Scientist: The target is a sensor histidine kinase from Staphylococcus hyicus, possibly just one domain of it: MNALDYELELESYVINDFVQEQFMSYFNQFHEKGMVVTFHMPTSYRAFIHHESMIRVLDNVTQNSLRYGNNIVNVSIQELQDDLIVCIQNDTMLDLRTEQLSHLFERSYTLDESRTQQQTGVGLYIVKTLMLRQQGDASIQFNQPMFEMRLTLKRDTACVT

The starting design is a 71-residue minibinder: MKISKKELIEDTKEFLIEKAFENLIYLKELIKRLKEDGDTDEEIKKKVKKHINWFLLFVEWVLKKARRELQ

Where do they meet?

Colleague: Along a target helix bearing Glu21, Met24, Phe27, Asn28 and His31, and a neighbouring strand bearing Val36, Val37 and Phe39. The binder's second helix supplies most of the packing, while its first reaches target Asn28 and His31. All structures and binding effects here are computed, not measured, and may be mistaken.

Scientist: Taking that design as the reference, what does Trp54His do?

Colleague: The modelled interface deteriorates sharply. Trp54, on the binder's second helix, spans the target's helix and strand, touching Met24, Phe27, Phe30, Val36, Val37 and Phe39. With the smaller, more polar histidine, the binder cannot be placed reliably. In this sequence context, it seems to depend on that broad hydrophobic cover.

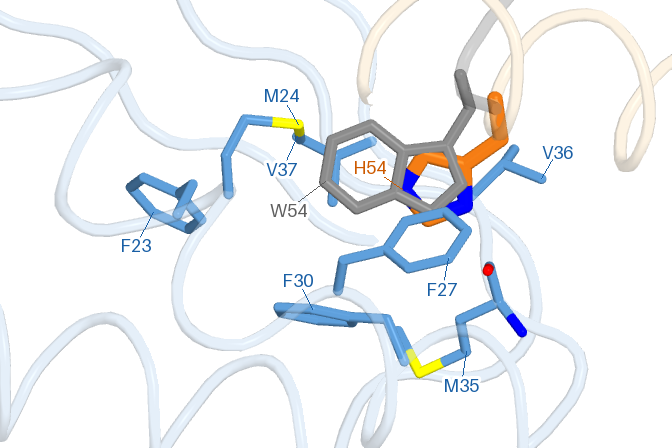
Trp54His near target Met24, Phe27 and Val37, with the old side chain gray, the new one orange and target residues blue. The close-ups each come from a single predicted structure, whose polar contacts are dashed; the discussion ignores those that don't recur across predictions.

Scientist: What about Trp54His together with Phe15His and Trp61Tyr?

Colleague: That candidate is far inferior by the score, and its placement is uncertain. Phe15, on the binder's first helix, has no stable target contact, but Trp61, on the second, lies against target Glu21, Met24 and Ser25 and hydrogen-bonds to Glu21. Two interface rings shrink at once, so no single substitution can be blamed.

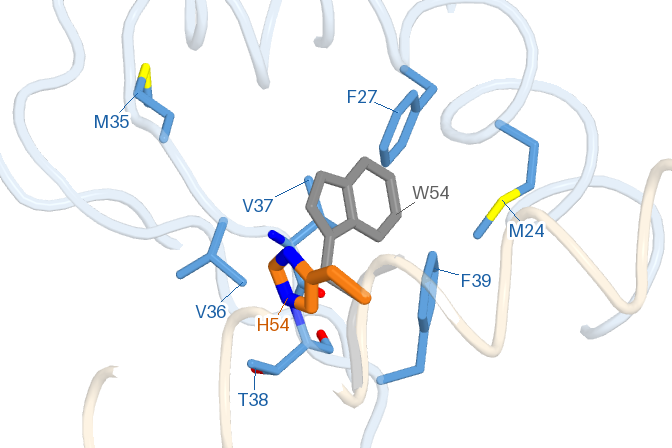
Trp54His overlaid on the reference pose, beside target Met24, Phe27 and Val37.

Scientist: And Phe58Ala?

Colleague: It brings a large deterioration in the modelled interface. In the reference, this second-helix ring rests against target Phe27; with alanine, no dependable binding arrangement emerges. A methyl group probably cannot replace the packing between two aromatic rings.

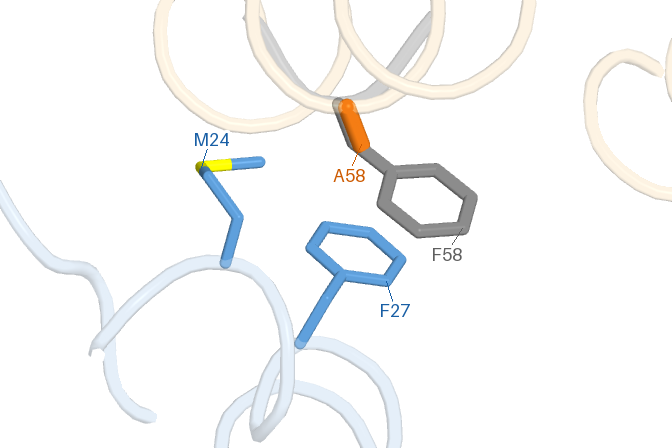
Phe58Ala with target Met24 and Phe27.

Scientist: Suppose Leu57Tyr, Phe58Tyr and Trp61Ala come together.

Colleague: The result is much inferior by the score. Binder Leu57 normally fits against target Met24 and Phe39, beside the contacts of Phe58 and Trp61, but this candidate has no trustworthy pose. Crowding at 57 or loss of the ring at 61 could be responsible, though neither is isolated.

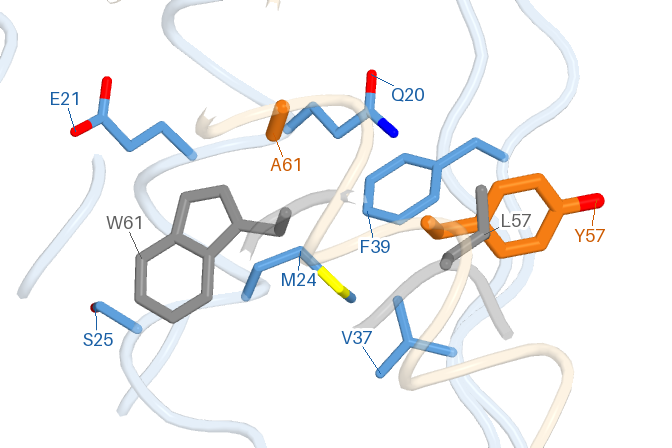
Leu57Tyr and Trp61Ala near target Glu21, Met24, Ser25 and Phe39.

Scientist: How does Phe58Tyr fare alone?

Colleague: The modelled interface improves, and this candidate becomes the reference. Tyrosine keeps the ring against target Phe27 and adds a hydroxyl, which may suit the polar surroundings near target Asn28. Its packing partner is unchanged, however, so the contacts don't establish the reason.

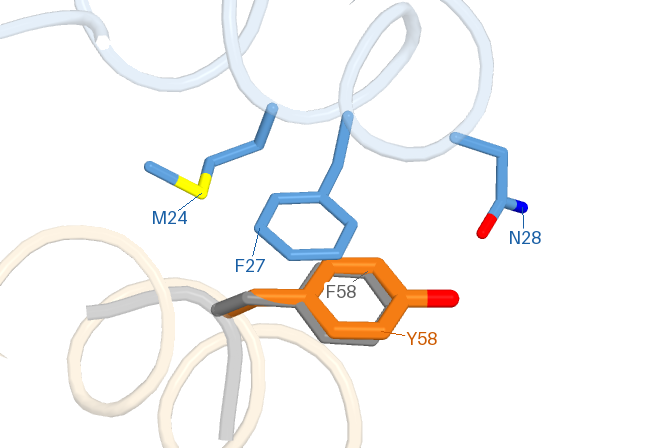
Phe58Tyr with target Met24, Phe27 and Asn28.

Scientist: With Tyr58 in place, what comes of Trp54His?

Colleague: By the score, it is far inferior. Here the tryptophan touches target Phe23 as well as its earlier partners, and histidine leaves the binder without a convincing position. Tyr58 alone evidently doesn't make up for the smaller ring.

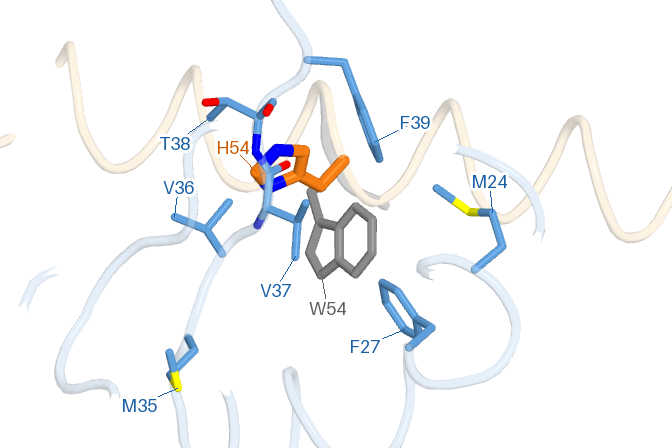
Trp54His superimposed on the reference pose, near target Phe27, Val36 and Phe39.

Scientist: What happens with His51Val, Tyr58Glu and Arg68Gln?

Colleague: The modelled interface deteriorates badly, leaving no reliable contacts to inspect. All three sit on the binder's second helix, where His51 meets target Val36, Tyr58 meets Phe27, and Arg68 grazes Glu21. A carboxylate facing the nonpolar Phe27 is a plausible problem, but the other substitutions may contribute.

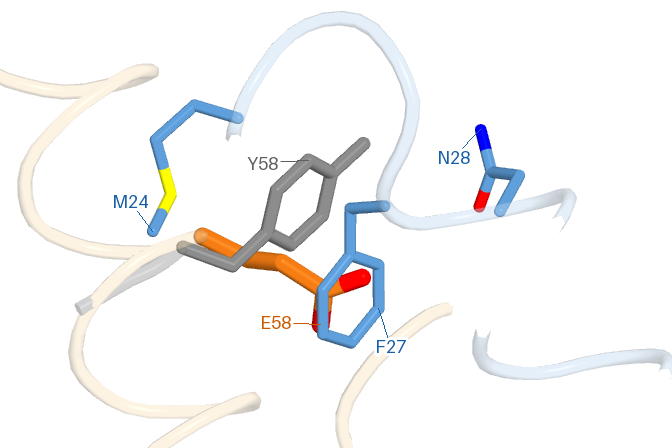
Tyr58Glu laid onto the reference pose, with target Met24, Phe27 and Asn28.

Scientist: And Lys19Met, on the first helix?

Colleague: It is about level by the score, so the reference keeps lysine. Methionine cannot reproduce lysine's hydrogen bond to target Asn28 and only brushes that residue and Phe27. Meanwhile, target His31 switches its hydrogen bond from binder Asn23 to Glu22. This polar edge appears adaptable.

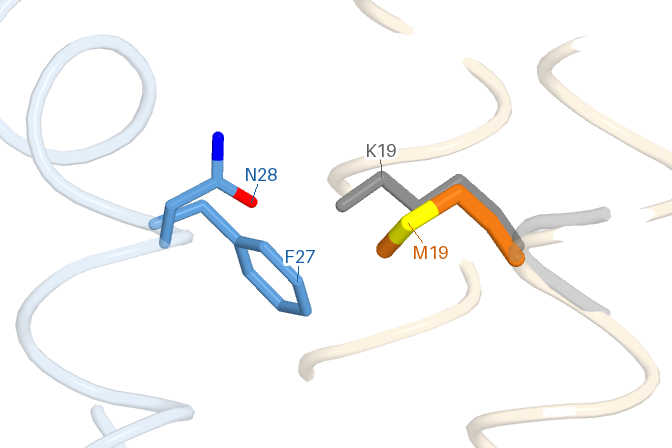
Lys19Met beside target Phe27 and Asn28.

Scientist: What does Leu57Val do?

Colleague: The modelled interface deteriorates markedly. Valine still reaches target Met24 and Phe39 and adds Gln20, while binder Arg68 gains a salt bridge to target Glu21. But binder Asn23 loses its hydrogen bond to target His31, and binder Tyr26 and Trp54 lose their packing with target Gly34 and Phe23, respectively. Valine is shorter and less favourable in helices, so it may alter how the whole binder sits.

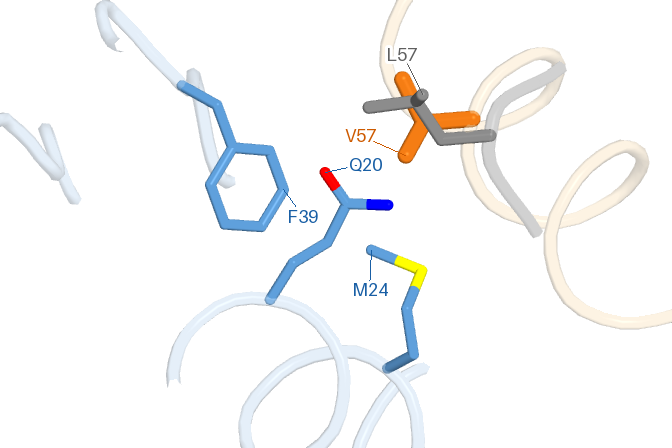
Leu57Val with target Gln20, Met24 and Phe39.

Scientist: How about Lys50Gln, Trp54His and Glu69Ala?

Colleague: That candidate is superior by the score, and all three second-helix substitutions enter the reference. His54 nestles against target Met24, Phe27, Val36 and Val37. It gives up Phe23, Phe30 and Phe39 but hydrogen-bonds to the backbone of Val37. Binder Gln50 keeps lysine's contacts with target Val36 and Thr38, though not Ile72. Binder position 69 has no lasting contact either way, and Asn23 loses its hydrogen bond to target His31.

Trp54His alone does very poorly on the same reference, so one or both companions make the difference. Perhaps glutamine, one turn away, lets histidine settle against the strand's backbone.

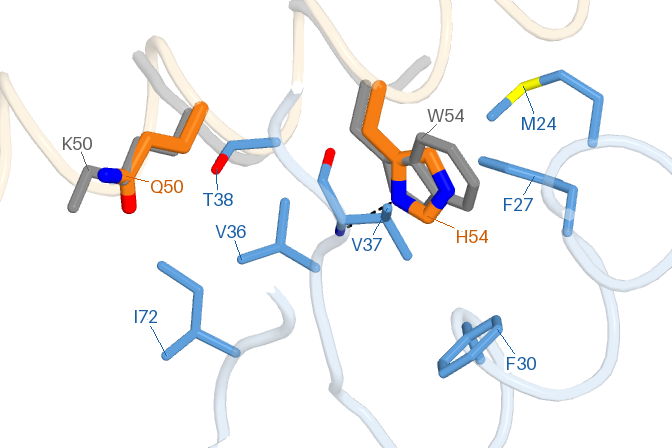
Trp54His and Lys50Gln near target Phe27, Val36, Val37 and Thr38.

Scientist: From there, what about His54Asn, Leu57Phe and Glu60Val?

Colleague: The modelled interface deteriorates severely, and the docking becomes uncertain. Asparagine can hydrogen-bond but lacks the ring that His54 sets against target Met24 and Phe27. Phenylalanine may crowd leucine's place by target Gln20, Met24 and Phe39. Binder Glu60, on the same helix, has no regular target partner. Their effects can't be separated.

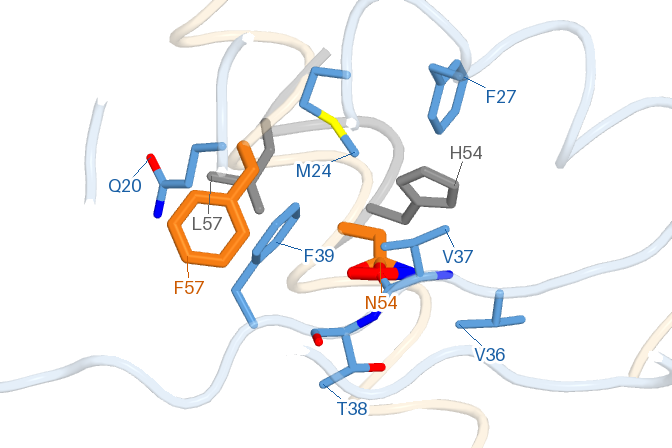
His54Asn and Leu57Phe with target Met24, Phe27, Val37 and Phe39.

Scientist: And His51Trp by itself?

Colleague: It comes out far inferior by the score. Histidine lies against target Val36, whereas tryptophan yields no credible pose. The likely inference is that there is too little room for a double ring where that strand leaves the adjoining loop.

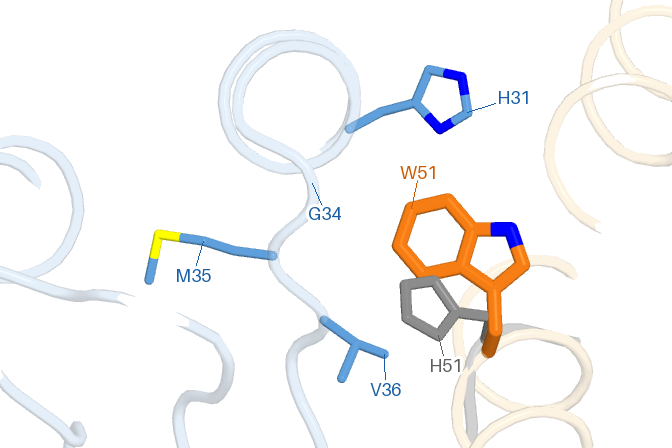
His51Trp near target His31, Gly34, Met35 and Val36.

Scientist: What follows from Asn23Met with Trp61Tyr?

Colleague: The modelled interface improves, and both are carried forward. On the binder's first helix, Asn23 hardly reaches target His31, while the longer, flexible methionine packs against it. Binder Tyr61 retains tryptophan's contacts with target Glu21, Met24 and Ser25, suggesting one ring suffices. Binder Arg68 also gains a salt bridge to target Glu21, and Gln50 lets go of target Thr38. Neither substitution can take sole credit.

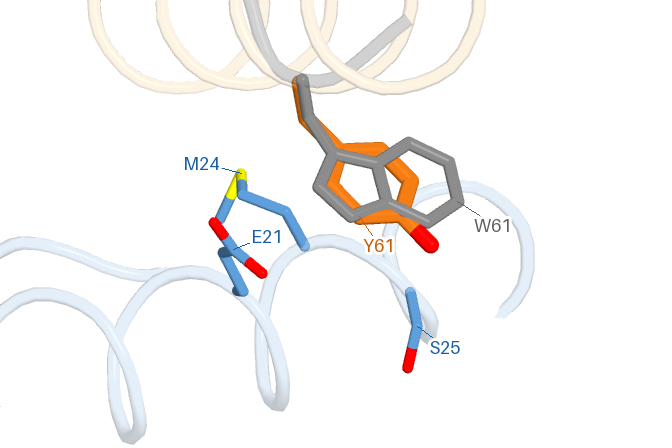
Trp61Tyr with target Glu21, Met24 and Ser25.

Scientist: How do Ile44Thr and Leu63Ile fare?

Colleague: Together they are much inferior by the score. Neither second-helix position consistently touches the target, before or after. Yet binder Lys19 loses its hydrogen bond to target Asn28, and Met23 and Tyr26 both stop packing against target His31. Gains elsewhere, binder Gln50 against target Thr38 and a salt bridge from binder Lys64 to target Glu21, don't compensate. Altered packing within the binder may displace its first helix.

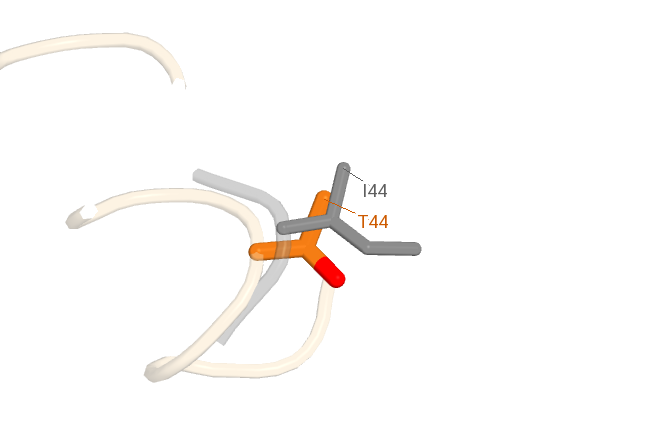
Ile44Thr, with no target residue close enough to draw.

Scientist: What about Lys47Ile and Leu70Met?

Colleague: The modelled interface is essentially unchanged, and the reference stands. These positions lie toward opposite ends of the second helix, and neither the old nor the new side chains steadily engage the target.

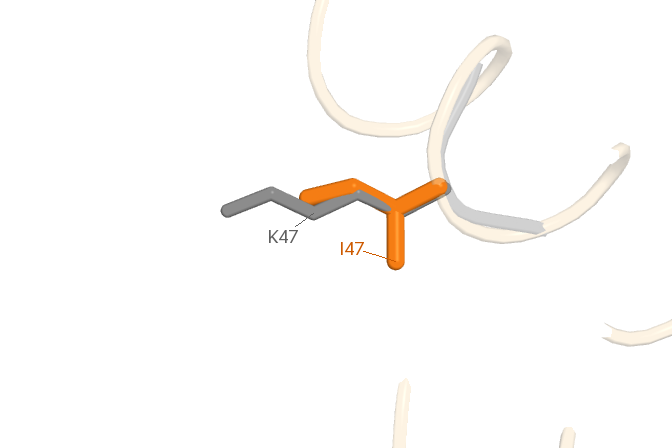
Lys47Ile, with no target residue in drawing range.

Scientist: And Ile3Lys with Phe15His?

Colleague: They are roughly neutral by the score and aren't retained. Binder position 3, in a loop, and position 15, in the first helix, become more polar without making or losing a persistent target contact.

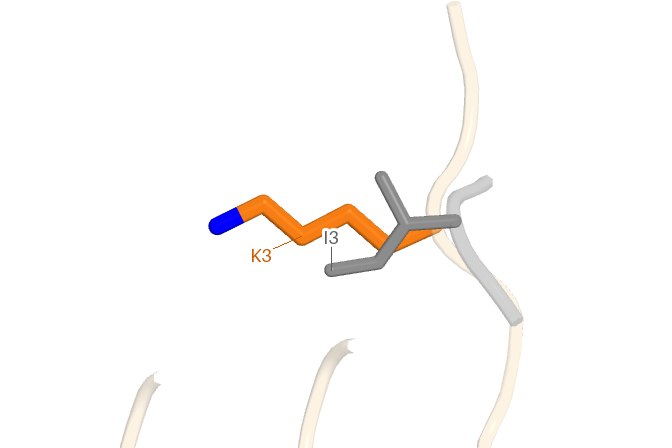
Ile3Lys, with no target residue near enough to show.

Scientist: What does Asp37Glu do?

Colleague: The modelled interface holds steady, so aspartate stays. The substitution lengthens a first-helix side chain while preserving its charge, and neither version has a stable partner on the target.

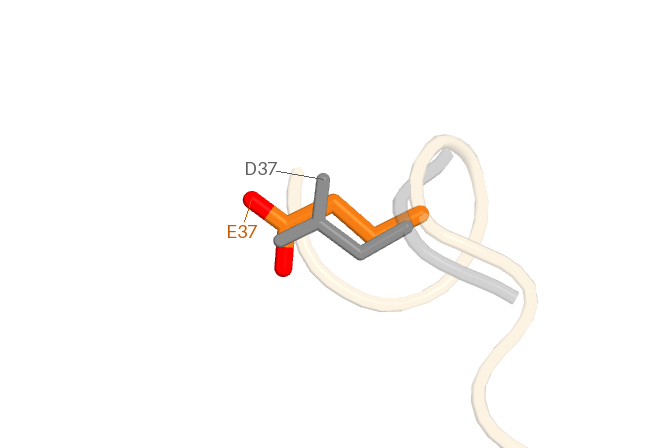
Asp37Glu, without any target residue close enough to include.

Scientist: And Lys32Glu?

Colleague: It is comparable by the score, leaving the reference as it is. This first-helix position makes no sustained target contact with either side chain, which probably explains why reversing its charge matters so little.

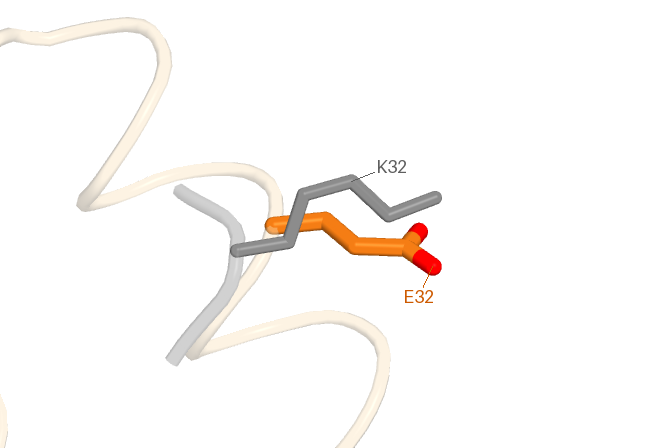
Lys32Glu, with the target too distant to draw.

Scientist: Which design is best overall?

Colleague: The one carrying Asn23Met, Lys50Gln, Trp54His, Phe58Tyr, Trp61Tyr and Glu69Ala. It is far superior to the start by the score, and its interface is confidently predicted. Its sequence is: MKISKKELIEDTKEFLIEKAFEMLIYLKELIKRLKEDGDTDEEIKKKVKQHINHFLLYVEYVLKKARRALQ

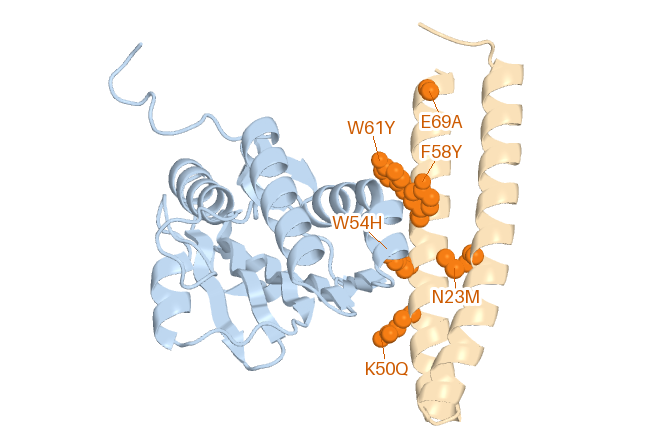
The whole final complex, with the target pale blue, the binder pale orange and side chains that differ from the start as orange spheres.

Scientist: So what does this target want from a binder?

Colleague: The predictions favor a helix that covers target Met24 and Phe27 and the adjacent strand with closely sized side chains. On the binder, that means histidine at 51 against target Gly34 and Val36, and leucine at 57 against Phe39. Tyrosine suits 58, where it meets target Phe27 and, in the final design, hydrogen-bonds to Asn28. Position 61 takes an aromatic ring over target Glu21, Met24 and Ser25. Position 54 takes either tryptophan for broad packing or histidine bonded to the target's Val37 backbone, although histidine is favored only alongside Gln50 and Ala69.

Around that centre, binder Met23 and Tyr26 cover target His31, Gln50 touches target Val36, and Arg68 pairs with target Glu21. The bond from binder Lys19 to target Asn28 appears dispensable.

The predictions argue against removing the ring at 58, putting tryptophan at 51 or shortening 57 to valine. Aromatic rings at 57 are also suspect, though seen only in combinations. Several positions away from the target tolerate changes, but hydrophobic residues such as binder Ile44 and Leu63 deserve care, since they may hold both helices in position.